Interviewer: How does the starting design, a 94-residue minibinder, sit on its target, a four helix bundle protein from Bacteroidota?

Target: MHNFKELIVWQKTRILVKDIYLLTEIFPNEEKFGLSSQIKRAAVSIASNIAEGAGRGSDKDFIRFLDMANGSAFELETQLYLSFDLEFIEEEKLNKVLKQLSEIQKLIYGFKAKLISN

Starting binder: MSDEEEEVDRALARMDELLAEVRAALDREDFSAAIDLLAKALGINARVLASQGHDPDVQDRLAATWRRYLVLARRLVRERRAARRRRRSGGGSR

The two are predicted to dock like this:
């Protein structure tokens, strides 16, 4: 069992969620329930799955939740690229959040690998 | 043909179908549907690149589909902008 608040991956995901909410503020109003909502939901799901997994009693369960967090990270990445291609966000803003997301993906992979080797 | 080659072929076929649906959605000015369909197509592309993207042959096969995606995304931006201008008959907005 892990205290999720002490996990670096969770701490960085929390910051990403804040930055994603700020990013979507510039999206068109008609996307409030569309792409903007999907992006926020995917970002929150990363943090929620990490925290849920850390509260489980076994490493097997934690790994399963880390896999779900990774799935949410791919979904978010896809939605961010689409947002840029549709000109809702500029390249500088895209690159900032992609760098944060890439770091989180690496931390999920490394933490999952550590749990498997146990 | 290997299992990986069949998987790429299936992914490209699904992307082609999705891109045809994007075109249809744009023809009827359903921009929200077009955006959702583009997201699905891009997701398939990302998954193939993540699993087999180090293979130069896979990169080349995806490039043609990627160009079609970009054409449709640019069309969406242009036509959505034009439709918004028609509704705003020269006045300002938020």
């Amino acid at each position: 069992m892990h205290n999720f608040k002490e996990l670096i991956v969770w701490q960085k995901t929390r910051i990403l969620v804040k930055d994603i909410y700020l990013l979507t503020e510039i999206f068109p109003n008609e996307e409030k329930f569309g792409l903007s909502s999907q992006i926020k939901r995917a970002a929150v799901s990363i943090a929620s799955n990490i925290a849920e997994g850390a509260g489980r009693g076994s490493d097997k369960d934690f790994i399963r939740f880390l896999d779900m967090a990774n799935g949410s990270a791919f979904e978010l990445e896809t939605q961010l690229y689409l947002s840029f291609d549709l000109e809702f966000i500029e390249e500088e803003k895209l690159n900032k959040v992609l760098k944060q997301l890439s770091e989180i993906q690496k931390l999920i992979y490394g933490f999952k690998a550590k749990l498997i080797s146990n | 043909m290997s299992d990986e080659e069949e998987e790429v072929d299936r992914a490209l076929a699904r992307m082609d179908e999705l891109l045809a649906e994007v075109r249809a959605a744009l023809d009827r000015e359903d921009f929200s549907a077009a955006i959702d369909l583009l997201a699905k197509a891009l997701g398939i592309n990302a998954r193939v690149l993540a699993s087999q993207g180090h293979d130069p042959d896979v990169q080349d096969r995806l490039a043609a589909t990627w160009r079609r995606y970009l054409v449709l995304a640019r069309r969406l931006v242009r036509e959505r902008r034009a439709a918004r201008r028609r509704r705003r008959s020269g006045g300002g907005s938020r």

Designer: It binds through its second and third helices in the model. Binder I35, L38, L42 and L76 cover a hydrophobic patch formed by target L35, T78, L82, L86 and F88, and binder A50 meets target F74. Binder Y69 hydrogen-bonds to target D85, while binder R80 and R81 form salt bridges with target E30 and E87. All structures and binding effects here are predictions, not measurements.

Interviewer: In the first round, does L42F+Y69F+R80H weaken the interaction?

Designer: Yes, the predicted interaction weakens. L42 rests against target T78 and L82, and phenylalanine adds bulk there. The other replacements remove the hydroxyl that bonds to target D85 and the arginine that pairs with E30. The variant has no reliable pose, and blame can't be apportioned.

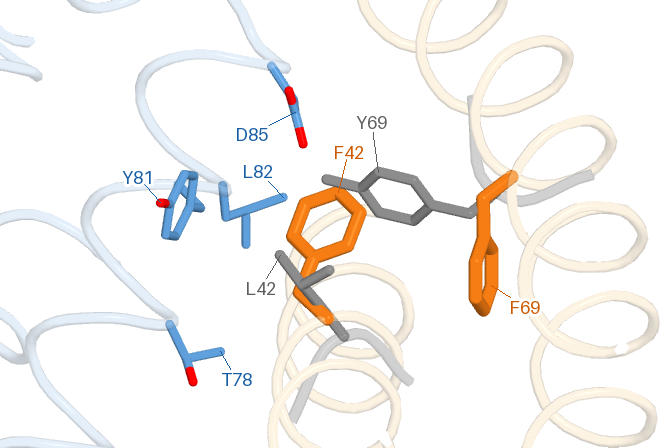
L42F and Y69F overlaid on the earlier pose near target T78, Y81, L82 and D85, with old side chains gray, new ones orange and target residues blue. In every panel, a dashed line is a polar contact in that particular model; only those that persist from model to model count as bonds in the text.

Interviewer: Is binding gained or reduced with V77R?

Designer: Reduced, by prediction. V77, on the third helix, lies against target L86 and E87. Arginine might seem suited to that glutamate, but no convincing pose emerges. A compact hydrophobic group may fit beside L86 better than a long, charged one.

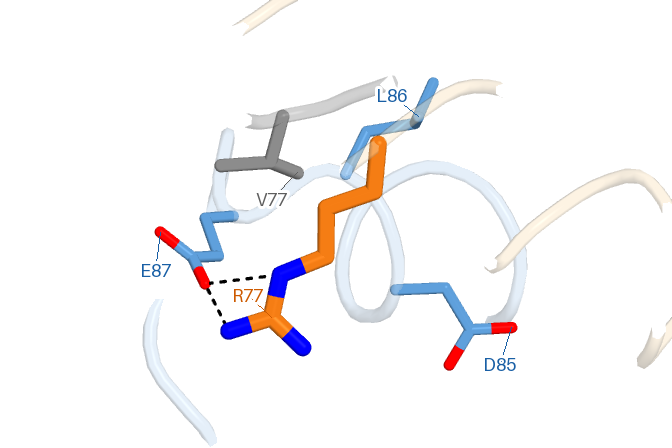
V77R beside target D85, L86 and E87.

Interviewer: How would L38F change the binder's engagement with the target?

Designer: It weakens modelled engagement, leaving the pose uncertain. L38 nestles against target L82 from the second helix. Phenylalanine is also hydrophobic, so the trouble may be the shape of its broad, rigid ring.

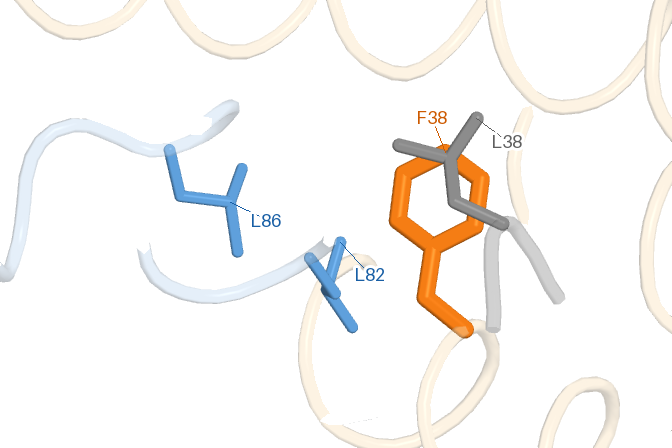
L38F near target L82 and L86.

Interviewer: How should L38V+R84K rank against the best design so far?

Designer: Below it in predicted binding, without a dependable pose. Valine may be too short to reach target L82 as leucine does. But binder R84, which only grazes target E30, changes too, so valine isn't necessarily responsible.

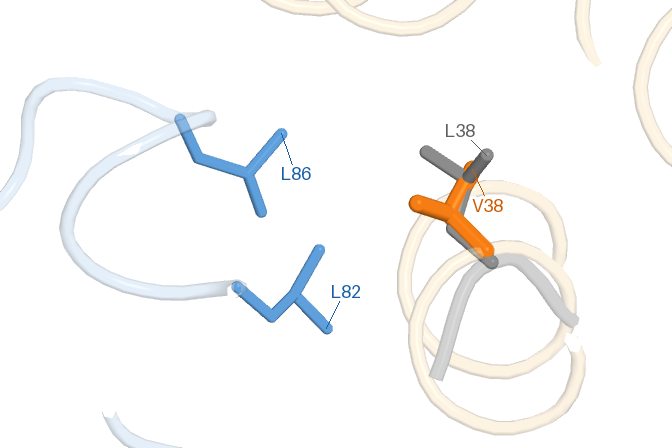
L38V overlaid on the earlier pose near target L82 and L86.

Interviewer: Is the L38E variant a stronger or weaker binder?

Designer: Weaker, as computed, and its placement is unresolved. Glutamate would put a charge against the hydrocarbon of target L82, where shedding water is costly. In this pose, leucine's size and hydrophobicity both seem to matter.

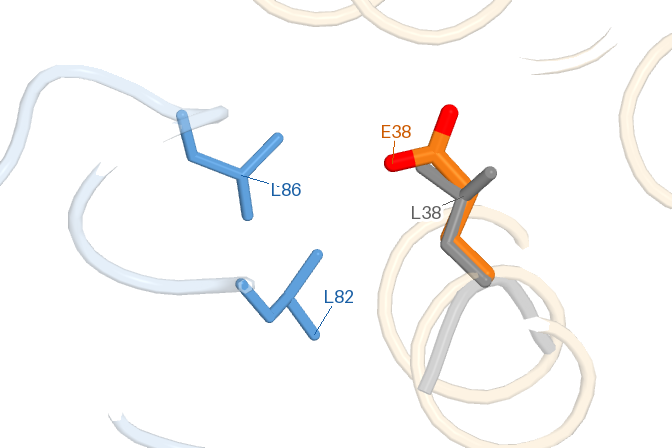
L38E overlaid on the earlier pose near target L82 and L86.

Interviewer: Is L42V+R94K expected to enhance or reduce affinity?

Designer: Expected to do neither. Valine keeps target T78 but loses L82, while binder A46 settles against T78, perhaps compensating. Position 94, in the tail, makes no lasting contact either way. The starting design remains the best design so far.

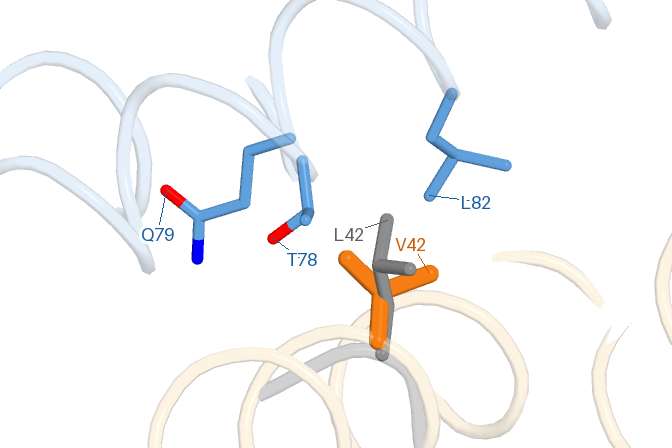
L42V near target T78, Q79 and L82, with the old binder overlaid on the new pose.

Interviewer: Does A46N+R80Y weaken the interaction?

Designer: Yes, in the prediction, and no trustworthy pose remains. Asparagine brings a larger, polar group to where A46 brushes target T78. Tyrosine gives up R80's salt bridge with target E30. Either could be costly.

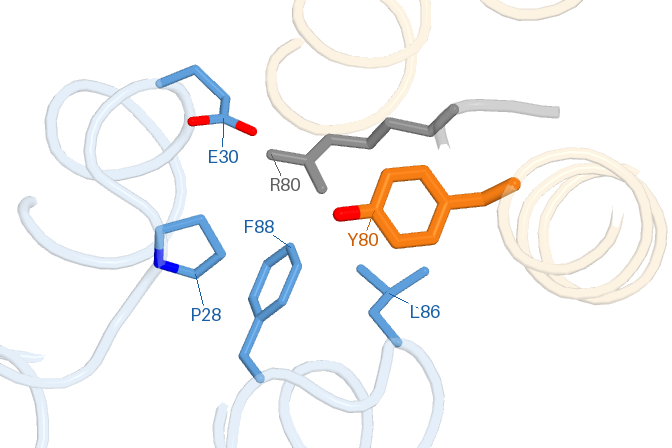
R80Y among target P28, E30, L86 and F88.

Interviewer: Is binding gained or reduced with D36S?

Designer: Predicted binding is gained, and this becomes the best design so far. Aspartate and serine both only skim target Q38 from the second helix, so the contacts don't explain it. Removing a negative charge may help against this largely acidic face.

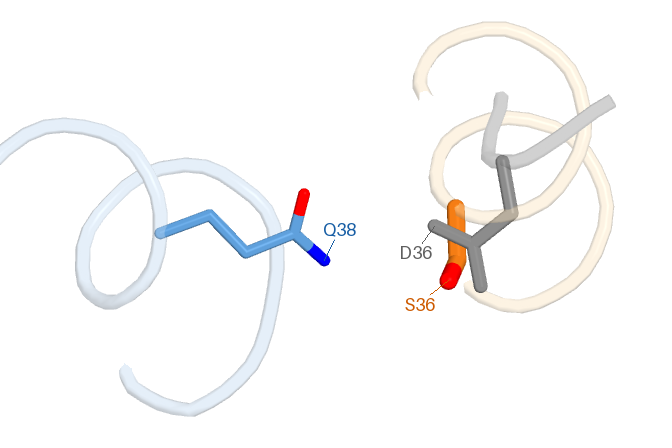
D36S beside target Q38.

Interviewer: How would A46E+V77T change engagement?

Designer: It weakens modelled engagement greatly, with no credible pose. Glutamate brings bulk and charge beside target T78. Threonine keeps valine's shape but puts a hydroxyl where binder V77 meets target L86 and E87. Both add polarity, and their effects can't be separated.

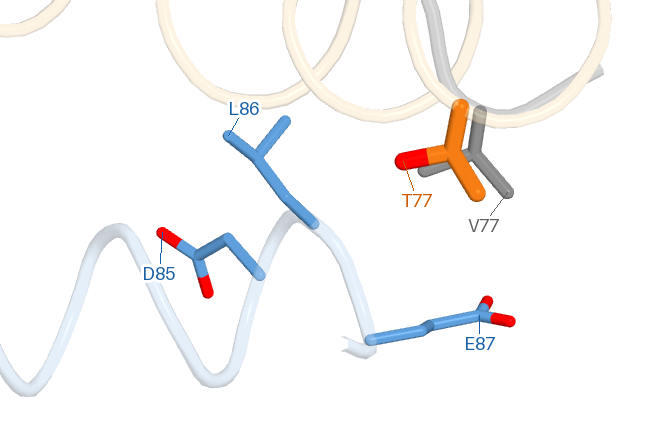
V77T beside target D85, L86 and E87.

Interviewer: Where should L42Y rank against the best design so far?

Designer: Far below it in predicted binding, and the pose can't be trusted. Valine is tolerated here and phenylalanine appears in a losing combination, so I infer that the space against target T78 and L82 suits aliphatic chains better than rings.

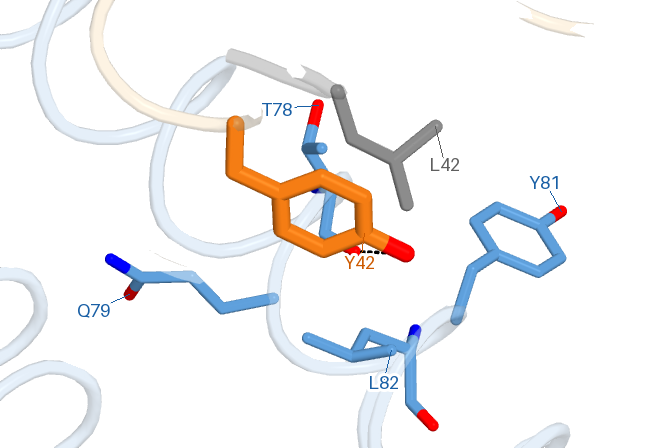
L42Y near target T78, Q79, Y81 and L82.

Interviewer: Is the A73D variant stronger or weaker?

Designer: Much weaker by prediction, with no settled pose. A73, on the third helix, lightly touches target L86. Aspartate would bring negative charge close to both that leucine and target D85, plausibly combining poor solvation with repulsion.

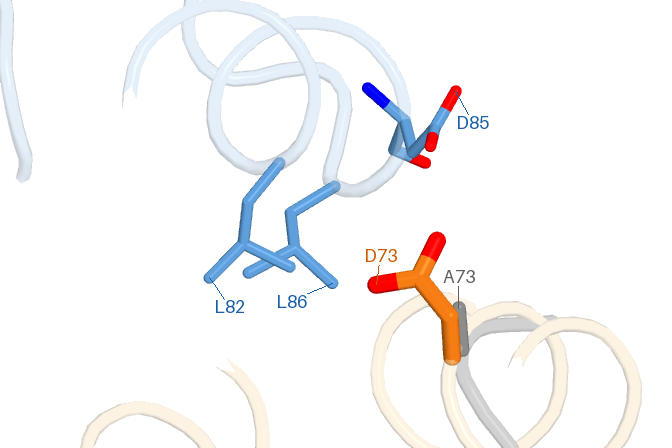
A73D overlaid on the earlier pose near target L82, D85 and L86.

Interviewer: Is S51I+A73K expected to enhance or reduce affinity?

Designer: Expected to enhance it, and both replacements carry forward. Lysine lays its hydrocarbon stem on target L82 and forms a salt bridge with D85, which fits the charge argument for aspartate. Position 51 has no stable contact before or after, though lysine isn't tested alone.

The pose also shifts. Binder S36 now hydrogen-bonds to target Q38, and binder A46 meets target E75. Binder L38 and Y69 lose their hold on L82, and Y69 loses its bond to D85.

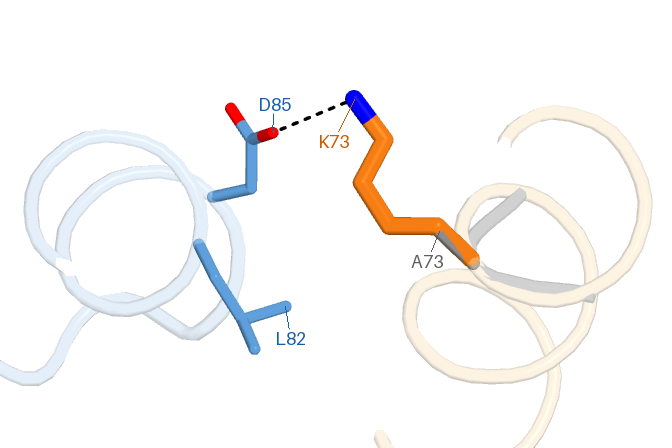
A73K beside target L82 and D85, with the old binder overlaid on the new pose.

Interviewer: Does K40E+L42M weaken the interaction?

Designer: No, the predicted interaction tightens, and both are kept. Methionine retains leucine's contact with target T78, and its flexible chain may fit more comfortably. Position 40 loses a backbone hydrogen bond to target Q38, and binder S36 loses its side-chain bond there. The contacts don't account for the gain.

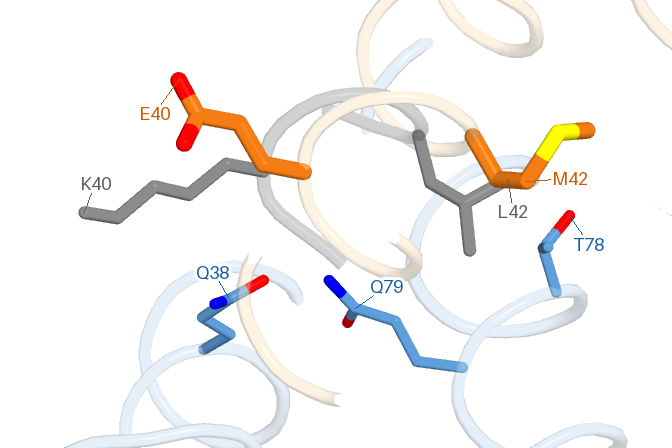
L42M and K40E near target Q38, T78 and Q79.

Interviewer: Is binding gained or reduced with R47H+Y69R?

Designer: Reduced, in the model. Binder R47 lies over target G71 and forms a salt bridge with E75, whereas the shorter, mostly neutral histidine only grazes G71. Position 69 loses its faint contact with target T78 and L82. The missing salt bridge is a likely cause, though it isn't isolated.

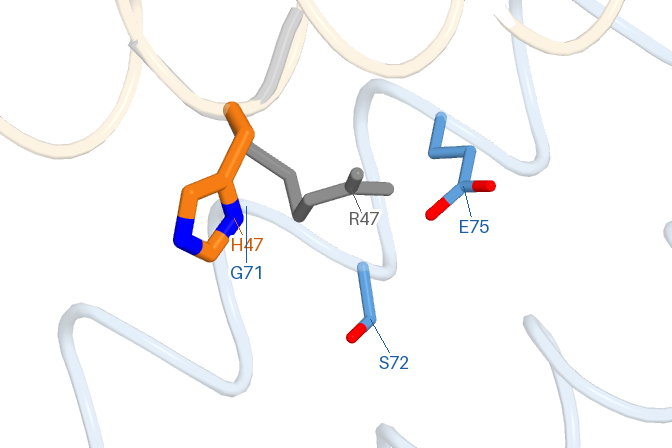
R47H near target G71, S72 and E75.

Interviewer: How would D3E+S32T+R80H change engagement?

Designer: It strengthens predicted engagement, and all three carry forward. Position 80, whose arginine now rests on target F88 with no salt bridge, reaches L86 as histidine. Position 32 trades a hydrogen bond to target E31 for light contact with E30 and E31, and position 3 stays off the interface.

Elsewhere, binder I35 gains target F88, binder S36 and E40 recover their bonds to Q38, and binder A50 loses F74. No single replacement earns the credit, but R80H also appears in the first round's weaker variant, so context matters.

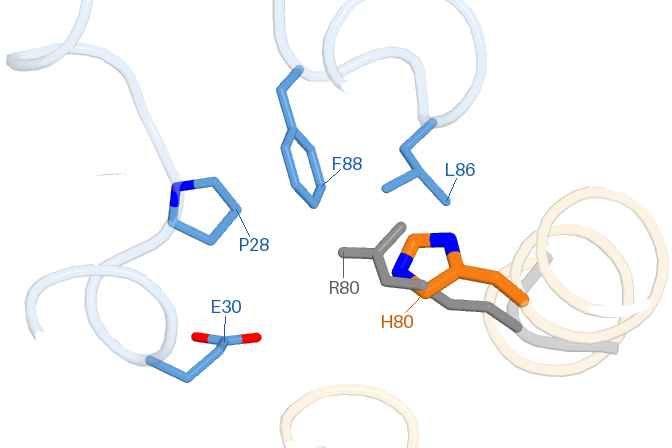
R80H among target P28, E30, L86 and F88.

Interviewer: How should H54Y rank against the best design so far?

Designer: Level with it in predicted binding, so it isn't kept. Neither ring holds on to the target from this binder loop. Binder A50 regains target F74, without a clear benefit.

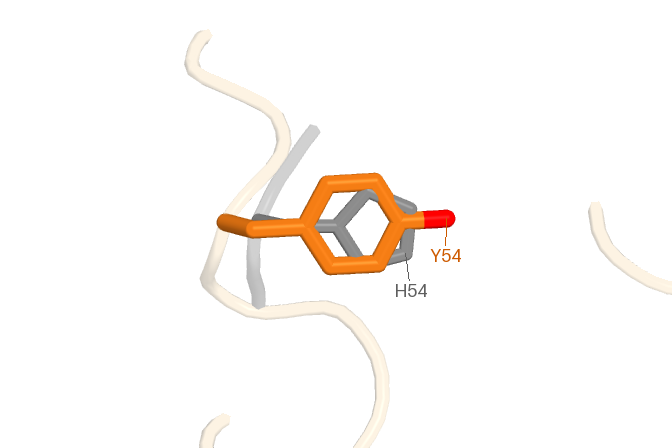
H54Y, with no target residue close enough to draw.

Interviewer: Is the S89R variant stronger or weaker?

Designer: About on par, as computed, and it is left behind. Position 89, at the end of the third helix, finds no steady partner, so the added charge has nothing to pair with. Binder A50 again picks up target F74.

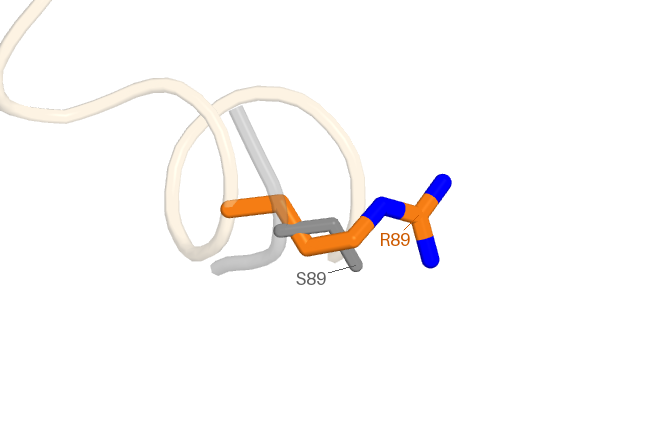
S89R, with no target residue close enough to draw.

Interviewer: Is R84E expected to enhance or reduce affinity?

Designer: Expected to reduce it. Binder R84 by now forms a salt bridge with target E87, and glutamate loses that contact. Turning attraction into possible repulsion is the likely explanation.

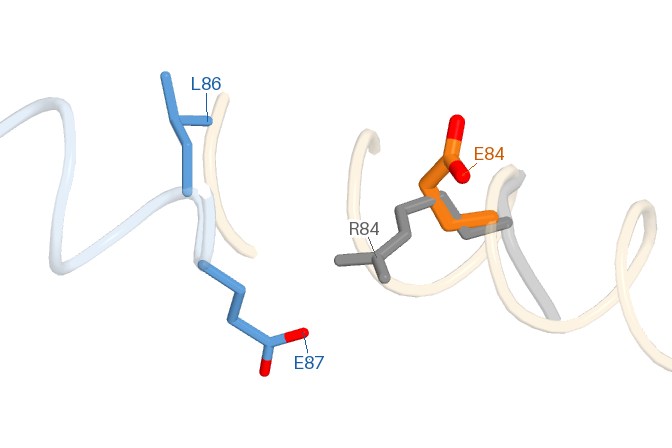
R84E near target L86 and E87.

Interviewer: Does Y69Q weaken the interaction?

Designer: No, the modelled interaction tightens, and glutamine is kept. Neither residue has a stable target contact at this stage, so the effect seems indirect. Binder A39 gains a backbone hydrogen bond to target Q79, A50 meets target F74 and I51 reaches target G71, while A46 leaves target E75. The second helix may be seating better.

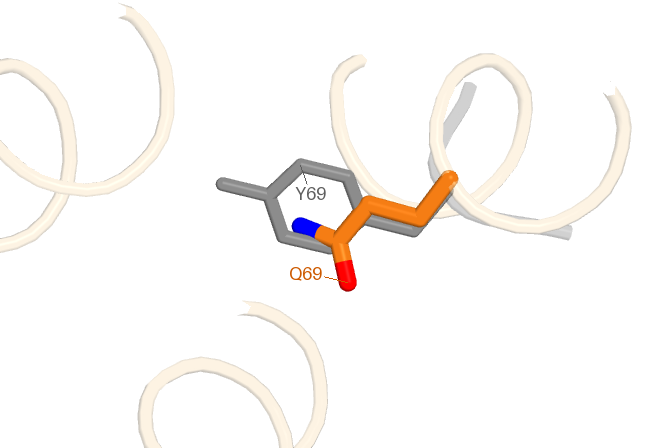
Y69Q, with no target residue close enough to draw.

Interviewer: Which design comes out best overall?

Designer: That last variant, carrying D3E+S32T+D36S+K40E+L42M+S51I+Y69Q+A73K+R80H. Its predicted binding is far better than the starting design's, and its interface is modelled with confidence.

Final binder: MSEEEEEVDRALARMDELLAEVRAALDREDFTAAISLLAEAMGINARVLAIQGHDPDVQDRLAATWRRQLVLKRRLVREHRAARRRRRSGGGSR

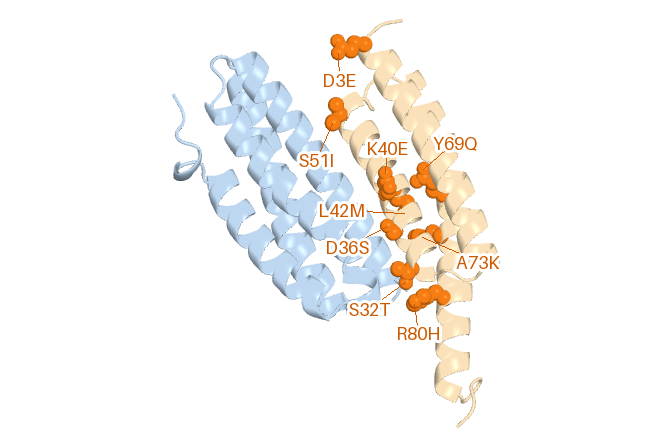
The final complex, with the target pale blue, the binder pale orange and side chains that differ from the start as orange spheres.

Interviewer: What does this target want from a binder?

Designer: The predictions favor a hydrophobic core bordered by positive charges that meet the target's acidic residues. Binder I35, L76 and H80 cover the patch around target L86 and F88, with V77 alongside against target D85. Binder M42 and W66 rest on target T78, small alanines at 46 and 50 face target F74, and I51 meets target G71.

For charge, they favor binder R47 against target E75, K73 against D85, and R81 and R84 against E87. Binder S36 and the backbone at 39 and 40 add hydrogen bonds to target Q38 and Q79, and glutamine is preferred to tyrosine at 69.

They disfavor acidic residues at binder 73 and 84, a ring at 42, arginine at 77 and, at least in the starting pose, replacing L38. Larger polar residues at 46 look risky too, though they appear only in combinations.